The surface this nanobody covered on its target, a bacterial DUF2442 domain-containing protein, combined a largely helical patch of tyrosines and methionine with neighboring loops rich in acidic side chains.

Target sequence: MSAYWTVKNVEPLKEYRILLTFEKGIKKIFDMKPYLKYPMYKTLENTAVFNMVHTNGETVVWNDEIDIAPETLYEKGITYND

Starting nanobody: QLQLVESGGGLVQPGGSLRLSCAASGFPFDFPGIAWVRQPHGKGLEYIATIRLLGDEIYYSDSVKGRFTISRDNAKNTLYLQMNSLKPEDTAMYYCARLSHGRGGSIAYKGQGTQVTVSS

A model of the two together, with the target as the first chain:
Amino acid sequence: MSAYWTVKNVEPLKEYRILLTFEKGIKKIFDMKPYLKYPMYKTLENTAVFNMVHTNGETVVWNDEIDIAPETLYEKGITYND
Amino acid sequence: QLQLVESGGGLVQPGGSLRLSCAASGFPFDFPGIAWVRQPHGKGLEYIATIRLLGDEIYYSDSVKGRFTISRDNAKNTLYLQMNSLKPEDTAMYYCARLSHGRGGSIAYKGQGTQVTVSS
């Protein structure tokens, strides 16, 4: 139950979006653009930094310092089907 | 600027109550992972109350369970700690903290704190 929002894989996309693969294989696209105005996320405007996104086994992380709660990604992400 | 500003501390007699507030800015407040931690003088930090998920999962340490209530108001970007039945051992600096969302939920940032003193 609590593990269904675990982020197994993340891929940076164009226009400050990320493609997320969750525990049971569900894929979602999450748009970071609205959040770049917040000081916590401002540095992600630099695409070199944004493209370094990776999973820490629970959620997505940039530069080992910037993260997002995985349940937020799951609830606010848009379901993606190939 | 990321900021957490605690308020509501003070001097209170044993058995009394206080309500702490934490004003948050610089991040989306409806992102979860905010906690109250405390530090008695000369001692380490103690996690006392945590709101996780989108407000659905709350944790309390055994030392405060049943006496303290954590809550939040997303419209005001404010976290609260209602402290009842205060004891001298609750004397500490109280901090609002943003937690990392990796394993363990470590503290990523904490405010300057607000002092709570319960007279013995």

The structures were modeled, and every binding outcome was predicted from them rather than measured. Numbering runs sequentially along each chain and follows no antibody scheme. Each variant was built on, and compared with, the best design so far, called the incumbent.

The first variant was F29L+H101R. Binder Phe29, in CDR1, had no steady target contact, while His101, in CDR3, lay along target Asp67 through Pro70 and hydrogen-bonded to Asp67 through its backbone. Predicted binding was weaker. No reliable pose emerged, and neither substitution could be blamed alone.

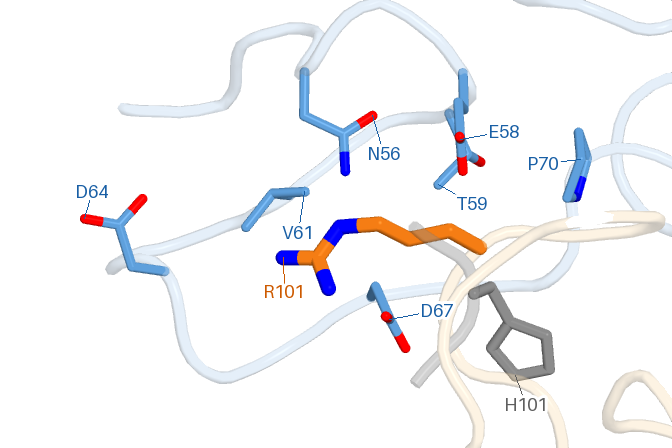
H101R near target Asp67 and Pro70, with the old side chain gray, the new one orange and target residues blue. The close-ups each come from a single predicted structure, whose polar contacts are dashed; only those that persist from model to model count as bonds in the text.

P28L replaced a CDR1 proline nestled against target Tyr35, Tyr38 and Tyr41. The calculation disfavored it. Leucine's placement was uncertain, but proline's compact, rigid ring may have suited the tyrosine cluster better.

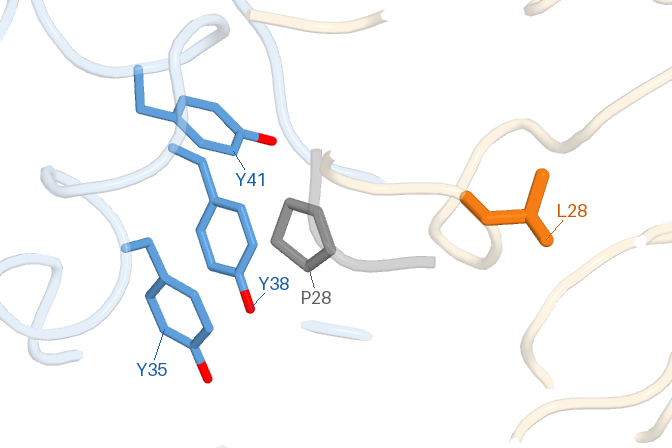
P28L laid onto the earlier pose, beside target Tyr35, Tyr38 and Tyr41.

In CDR2, L53V shortened a leucine that touched target Trp5 and Glu71. It was predicted to improve binding and became the incumbent. Valine met target Ala69 and Glu71, suggesting that a smaller side chain settled more easily there.

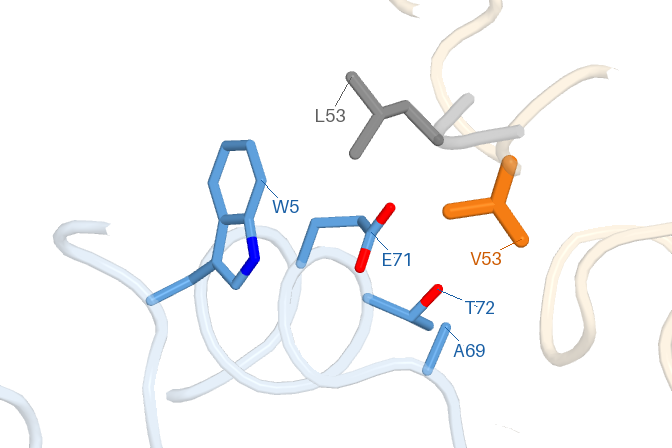
L53V among target Trp5, Ala69 and Glu71.

D30W+F31N altered two CDR1 neighbors. Binder Asp30 had formed a salt bridge with target Lys76, and Phe31 had filled a pocket lined by target Phe30, Tyr35, Tyr41, Ile68, Thr72 and Lys76. The pair underperformed badly in silico and could not be placed with confidence. Losing the charge pair, putting an amide in a largely nonpolar pocket, or both could have been responsible.

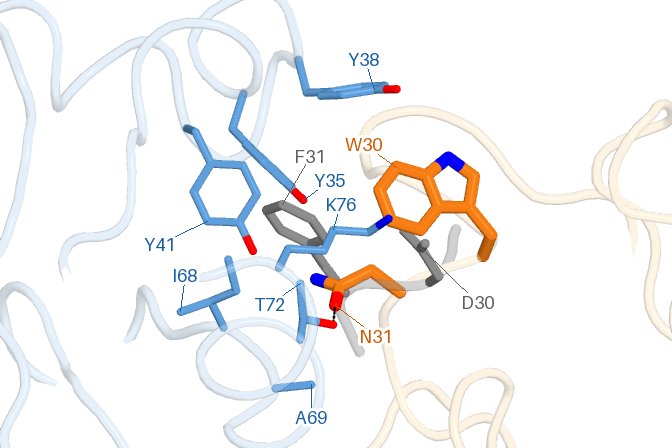
D30W+F31N with target Tyr35, Tyr41, Ile68 and Lys76.

V53P exchanged the valine resting on target Ala69 and Glu71. Predicted binding was far stronger, and proline was carried forward. Its partners were the same, so the contacts did not explain the gain. Because proline restricts backbone rotation, it may have held CDR2 in a suitable shape.

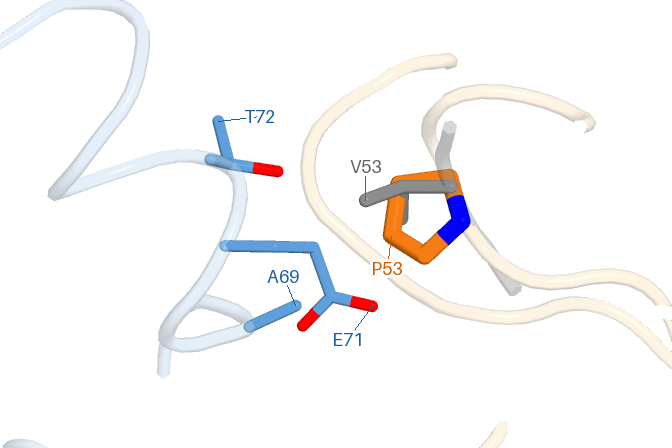
V53P beside target Ala69 and Glu71.

F31Y+R98A added a hydroxyl to the binder's pocket-filling ring and truncated the arginine at the base of CDR3, which leaned on target Met40. This was a far poorer predicted binder, with no dependable pose. Burying a hydroxyl or uncovering the methionine might each have been costly.

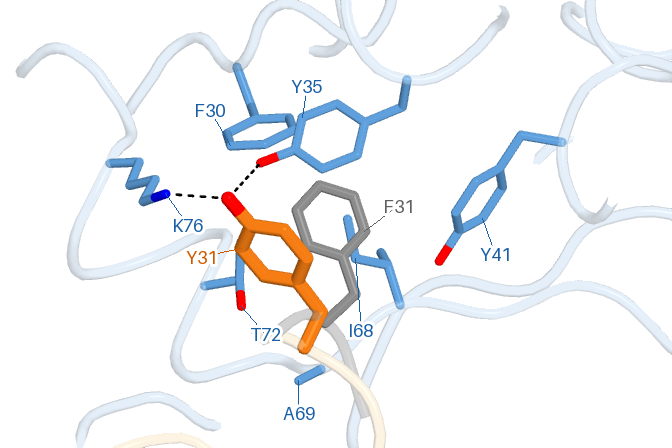
F31Y amid target Phe30, Tyr35, Tyr41 and Ile68.

P28M put a flexible chain in place of the proline facing the target's tyrosine cluster. It was predicted to impair binding. Methionine kept those partners and added a backbone hydrogen bond to target Tyr41, which binder Phe27 now also touched. As with leucine, the loss of proline's shape or rigidity seemed the likelier cause.

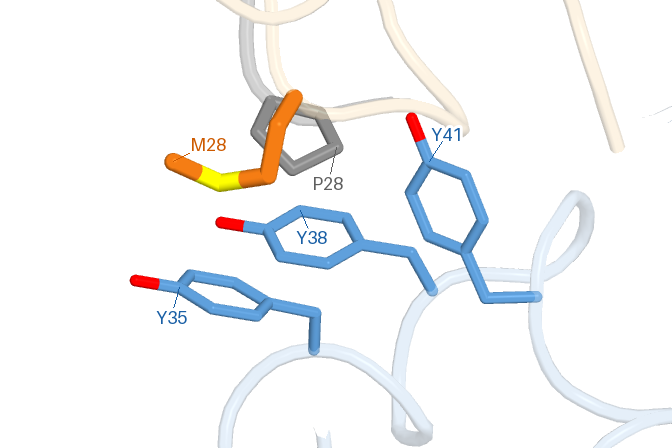
P28M against target Tyr35, Tyr38 and Tyr41.

R98K swapped the arginine lying on target Met40 for another long cation. The prediction was essentially unchanged, and arginine stayed. Lysine reached the same methionine, so its aliphatic stem probably served equally well.

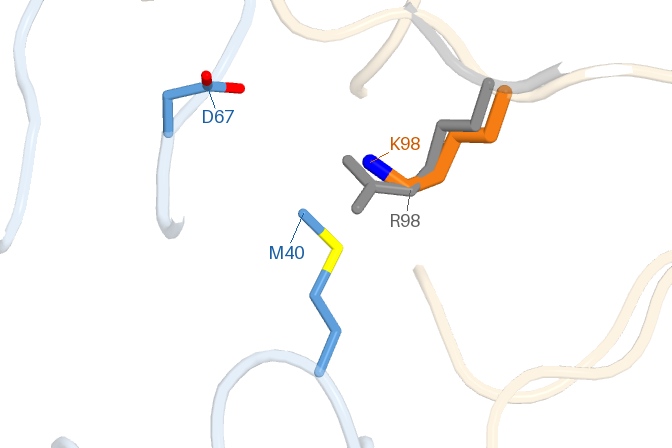
R98K near target Met40 and Asp67.

G102K gave a side chain to a CDR3 glycine that only grazed target Glu58 and Asp67. The calculation had no real preference, leaving the incumbent in place. Lysine contacted target Val61 and Asp64, with hydrogen bonds to the Asp64 backbone and from its own backbone to Asp67. The cost of ordering a long chain may have offset these additions.

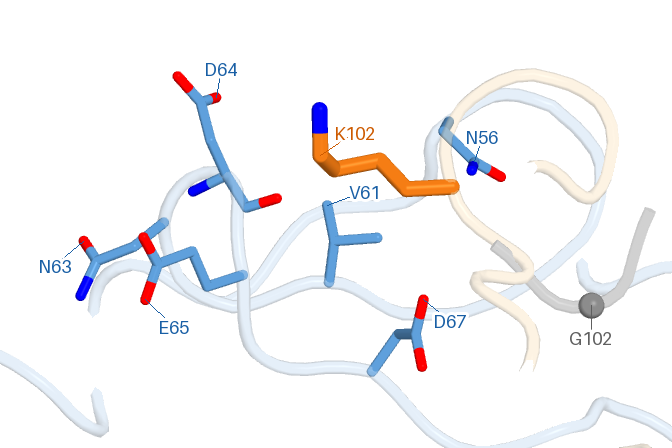
G102K near target Val61, Asp64 and Asp67, with the old binder laid onto the new pose.

Next door, R103V replaced an arginine in marginal contact with target Asn56 and Glu58. Predicted binding held level, and the substitution was not kept. Valine found no consistent partner, as expected of a peripheral position.

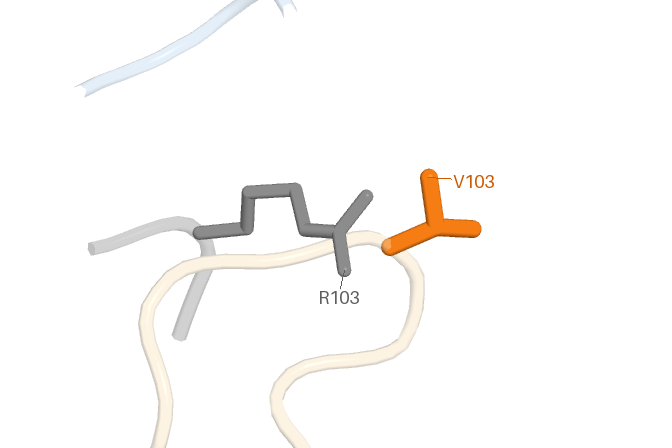
R103V with the old binder laid onto the new pose and no target residue close enough to draw.

P53W placed a large aromatic where the binder's proline met target Ala69 and Glu71. It was strongly disfavored by the calculation, and the binding geometry was left unresolved. With valine ahead of leucine and proline ahead of both, the site appeared to prefer compact residues.

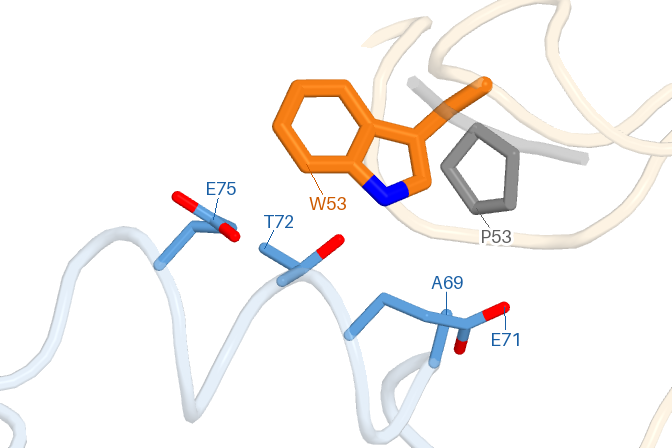
P53W beside target Ala69, Glu71 and Glu75.

G102M again changed the glycine that skimmed target Glu58 and Asp67. It performed about like the incumbent, which was retained. Methionine lay against target Val61, Asp64, Glu65 and Asp67, its backbone bonded to Asn56 and Asp67, and binder Ser100 gained a hydrogen bond to Asp67. Once more, added contacts here brought no predicted advantage.

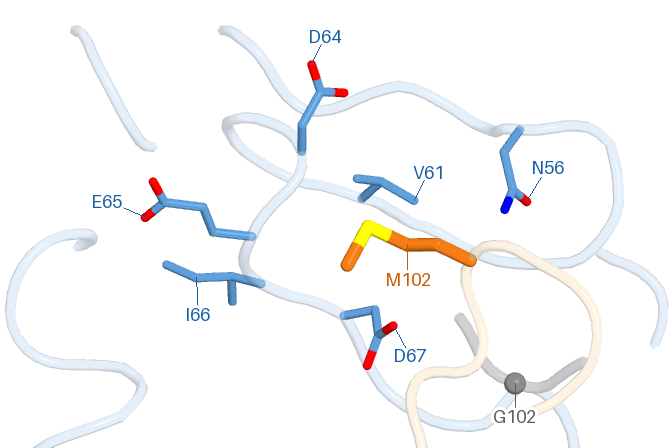
G102M near target Val61, Asp64, Glu65 and Asp67, with the old binder laid onto the new pose.

H101S+G102A changed both that lightly engaged glycine and the histidine whose backbone bonded to target Asp67. The result was a near tie, so neither was adopted. Ser101 only brushed the target, but Ala102 touched target Val61 and made backbone hydrogen bonds to Asn56 and Asp67. Binder Ser100 and Arg103 also gained hydrogen bonds, so the loop may have redistributed its grip.

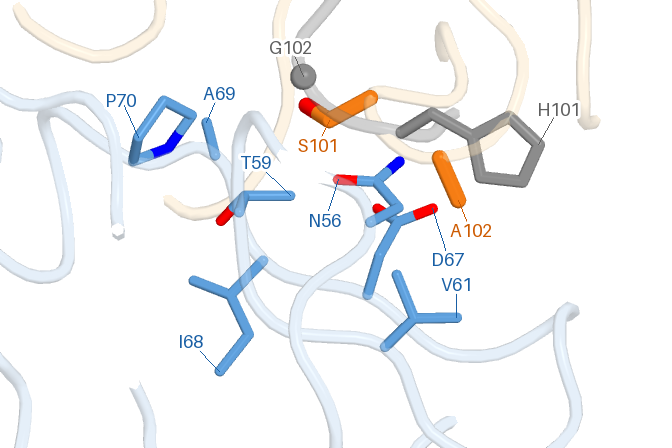
H101S+G102A alongside target Asn56, Val61 and Asp67.

P32H+G102A paired the same glycine substitution with one at a CDR1 proline that lacked steady target contact. The variant outperformed the incumbent in silico and replaced it. His32 rested on target Met40 and Asp67 and hydrogen-bonded to Tyr41 and Asp67, while Ala102 touched target Val61 and bonded to Asp67 through its backbone. A polar ring plausibly suited this mixed surface, although neither substitution was tested alone.

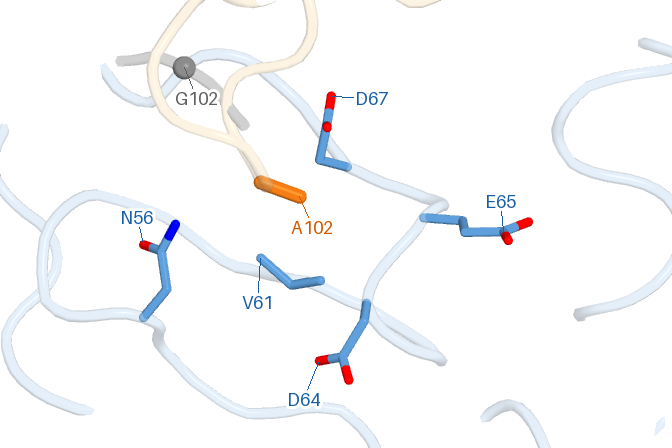
G102A near target Val61 and Asp67, with the old binder laid onto the new pose.

F31V shrank the phenylalanine seated in the target's aromatic-lined pocket. Predicted binding was much weaker. Valine still reached target Tyr35, Ile68 and Thr72 and kept the backbone hydrogen bond with Ala69, but lost Phe30, Tyr41 and Lys76. Binder Leu2 and Gly26 also let go of target Met40. A small hydrophobic group apparently could not fill the pocket.

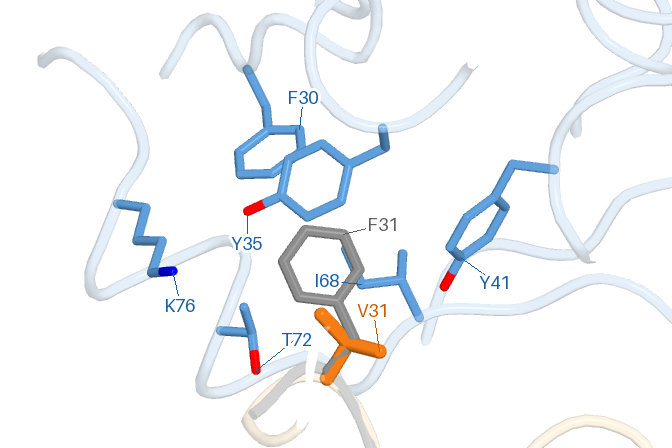
F31V amid target Phe30, Tyr35, Tyr41 and Ile68.

R52S+S100L replaced a CDR2 arginine salt-bridged to target Glu71 and a CDR3 serine scarcely touching target Asp67. It was predicted to impair binding severely. Ser52 hardly reached Glu71, Leu100 had no stable partner, and the contacts of binder Leu2 and Gly26 with target Met40 disappeared. The missing salt bridge was a plausible cause, but its effect was not isolated.

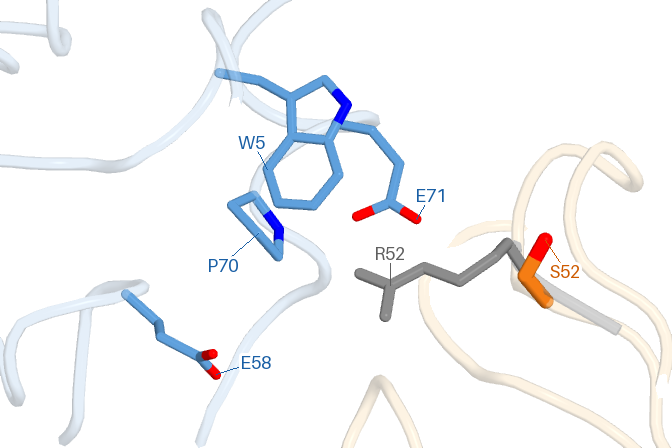
R52S near target Trp5, Glu58 and Glu71.

H32Y exchanged the histidine spanning target Met40, Tyr41 and Asp67. The two were comparable predicted binders, and histidine remained. Tyrosine kept those partners, now bonding to the backbone of Asp67, although binder Leu2 and Gly26 lost their hold on Met40. Either polar aromatic seemed able to serve here.

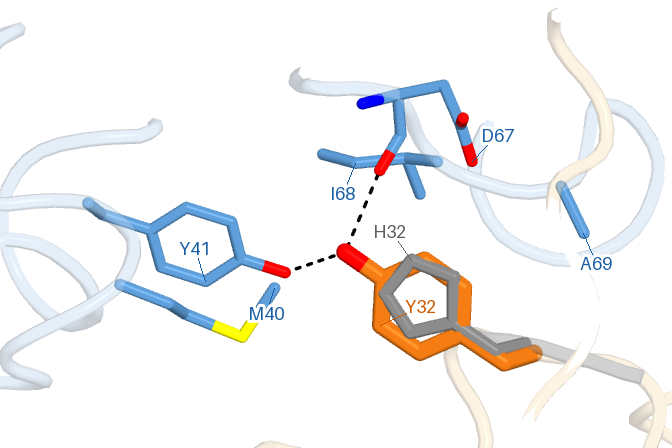
H32Y with target Met40, Tyr41 and Asp67.

D30Q neutralized the binder aspartate that paired with target Lys76 and bonded through its backbone to Thr72. The variant underperformed in silico. Glutamine preserved the backbone bond and still touched Lys76, but without a salt bridge. That attraction probably mattered, since predicted binding fell even though binder Asp56 no longer sat close to the like-charged target Glu71.

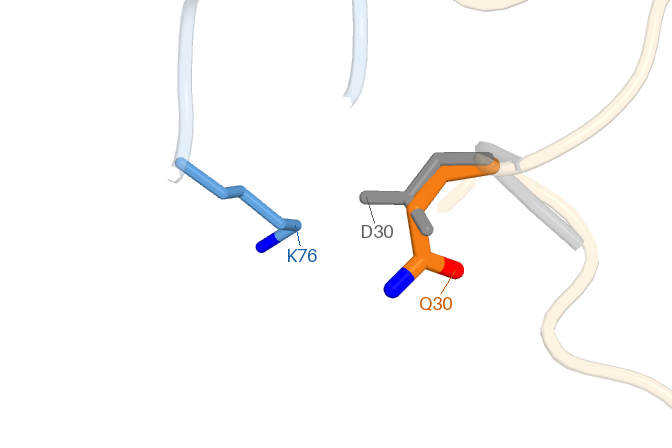
D30Q beside target Lys76.

The best design overall was P32H+L53P+G102A relative to the start. It was a far better predicted binder than the starting nanobody, with a confidently modeled interface.

Final sequence: QLQLVESGGGLVQPGGSLRLSCAASGFPFDFHGIAWVRQPHGKGLEYIATIRPLGDEIYYSDSVKGRFTISRDNAKNTLYLQMNSLKPEDTAMYYCARLSHARGGSIAYKGQGTQVTVSS

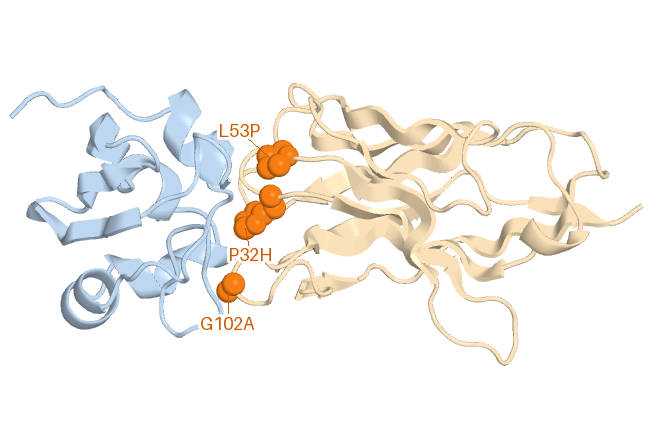
The final complex, with the target pale blue, the binder pale orange and side chains that differ from the start as orange spheres.

For this target, the predictions favored an interface centered on the binder's CDR1: a rigid Pro28 against the tyrosines, a negative Asp30 opposite target Lys76, a full Phe31 ring in the pocket, and histidine or tyrosine at position 32 to hydrogen-bond with target Tyr41 and Asp67. In CDR2 they favored a compact residue at 53, especially proline, and probably a positive Arg52 opposite target Glu71. CDR3 was more permissive, accepting lysine at 98, valine at 103 and several side chains at 102, perhaps because its hydrogen bonds came largely from the backbone.

The calculations argued against shrinking binder Phe31, putting bulk at 53, replacing Pro28 with a flexible hydrophobic chain, or giving up the salt bridges. Extra contacts alone did not reliably signal stronger predicted binding.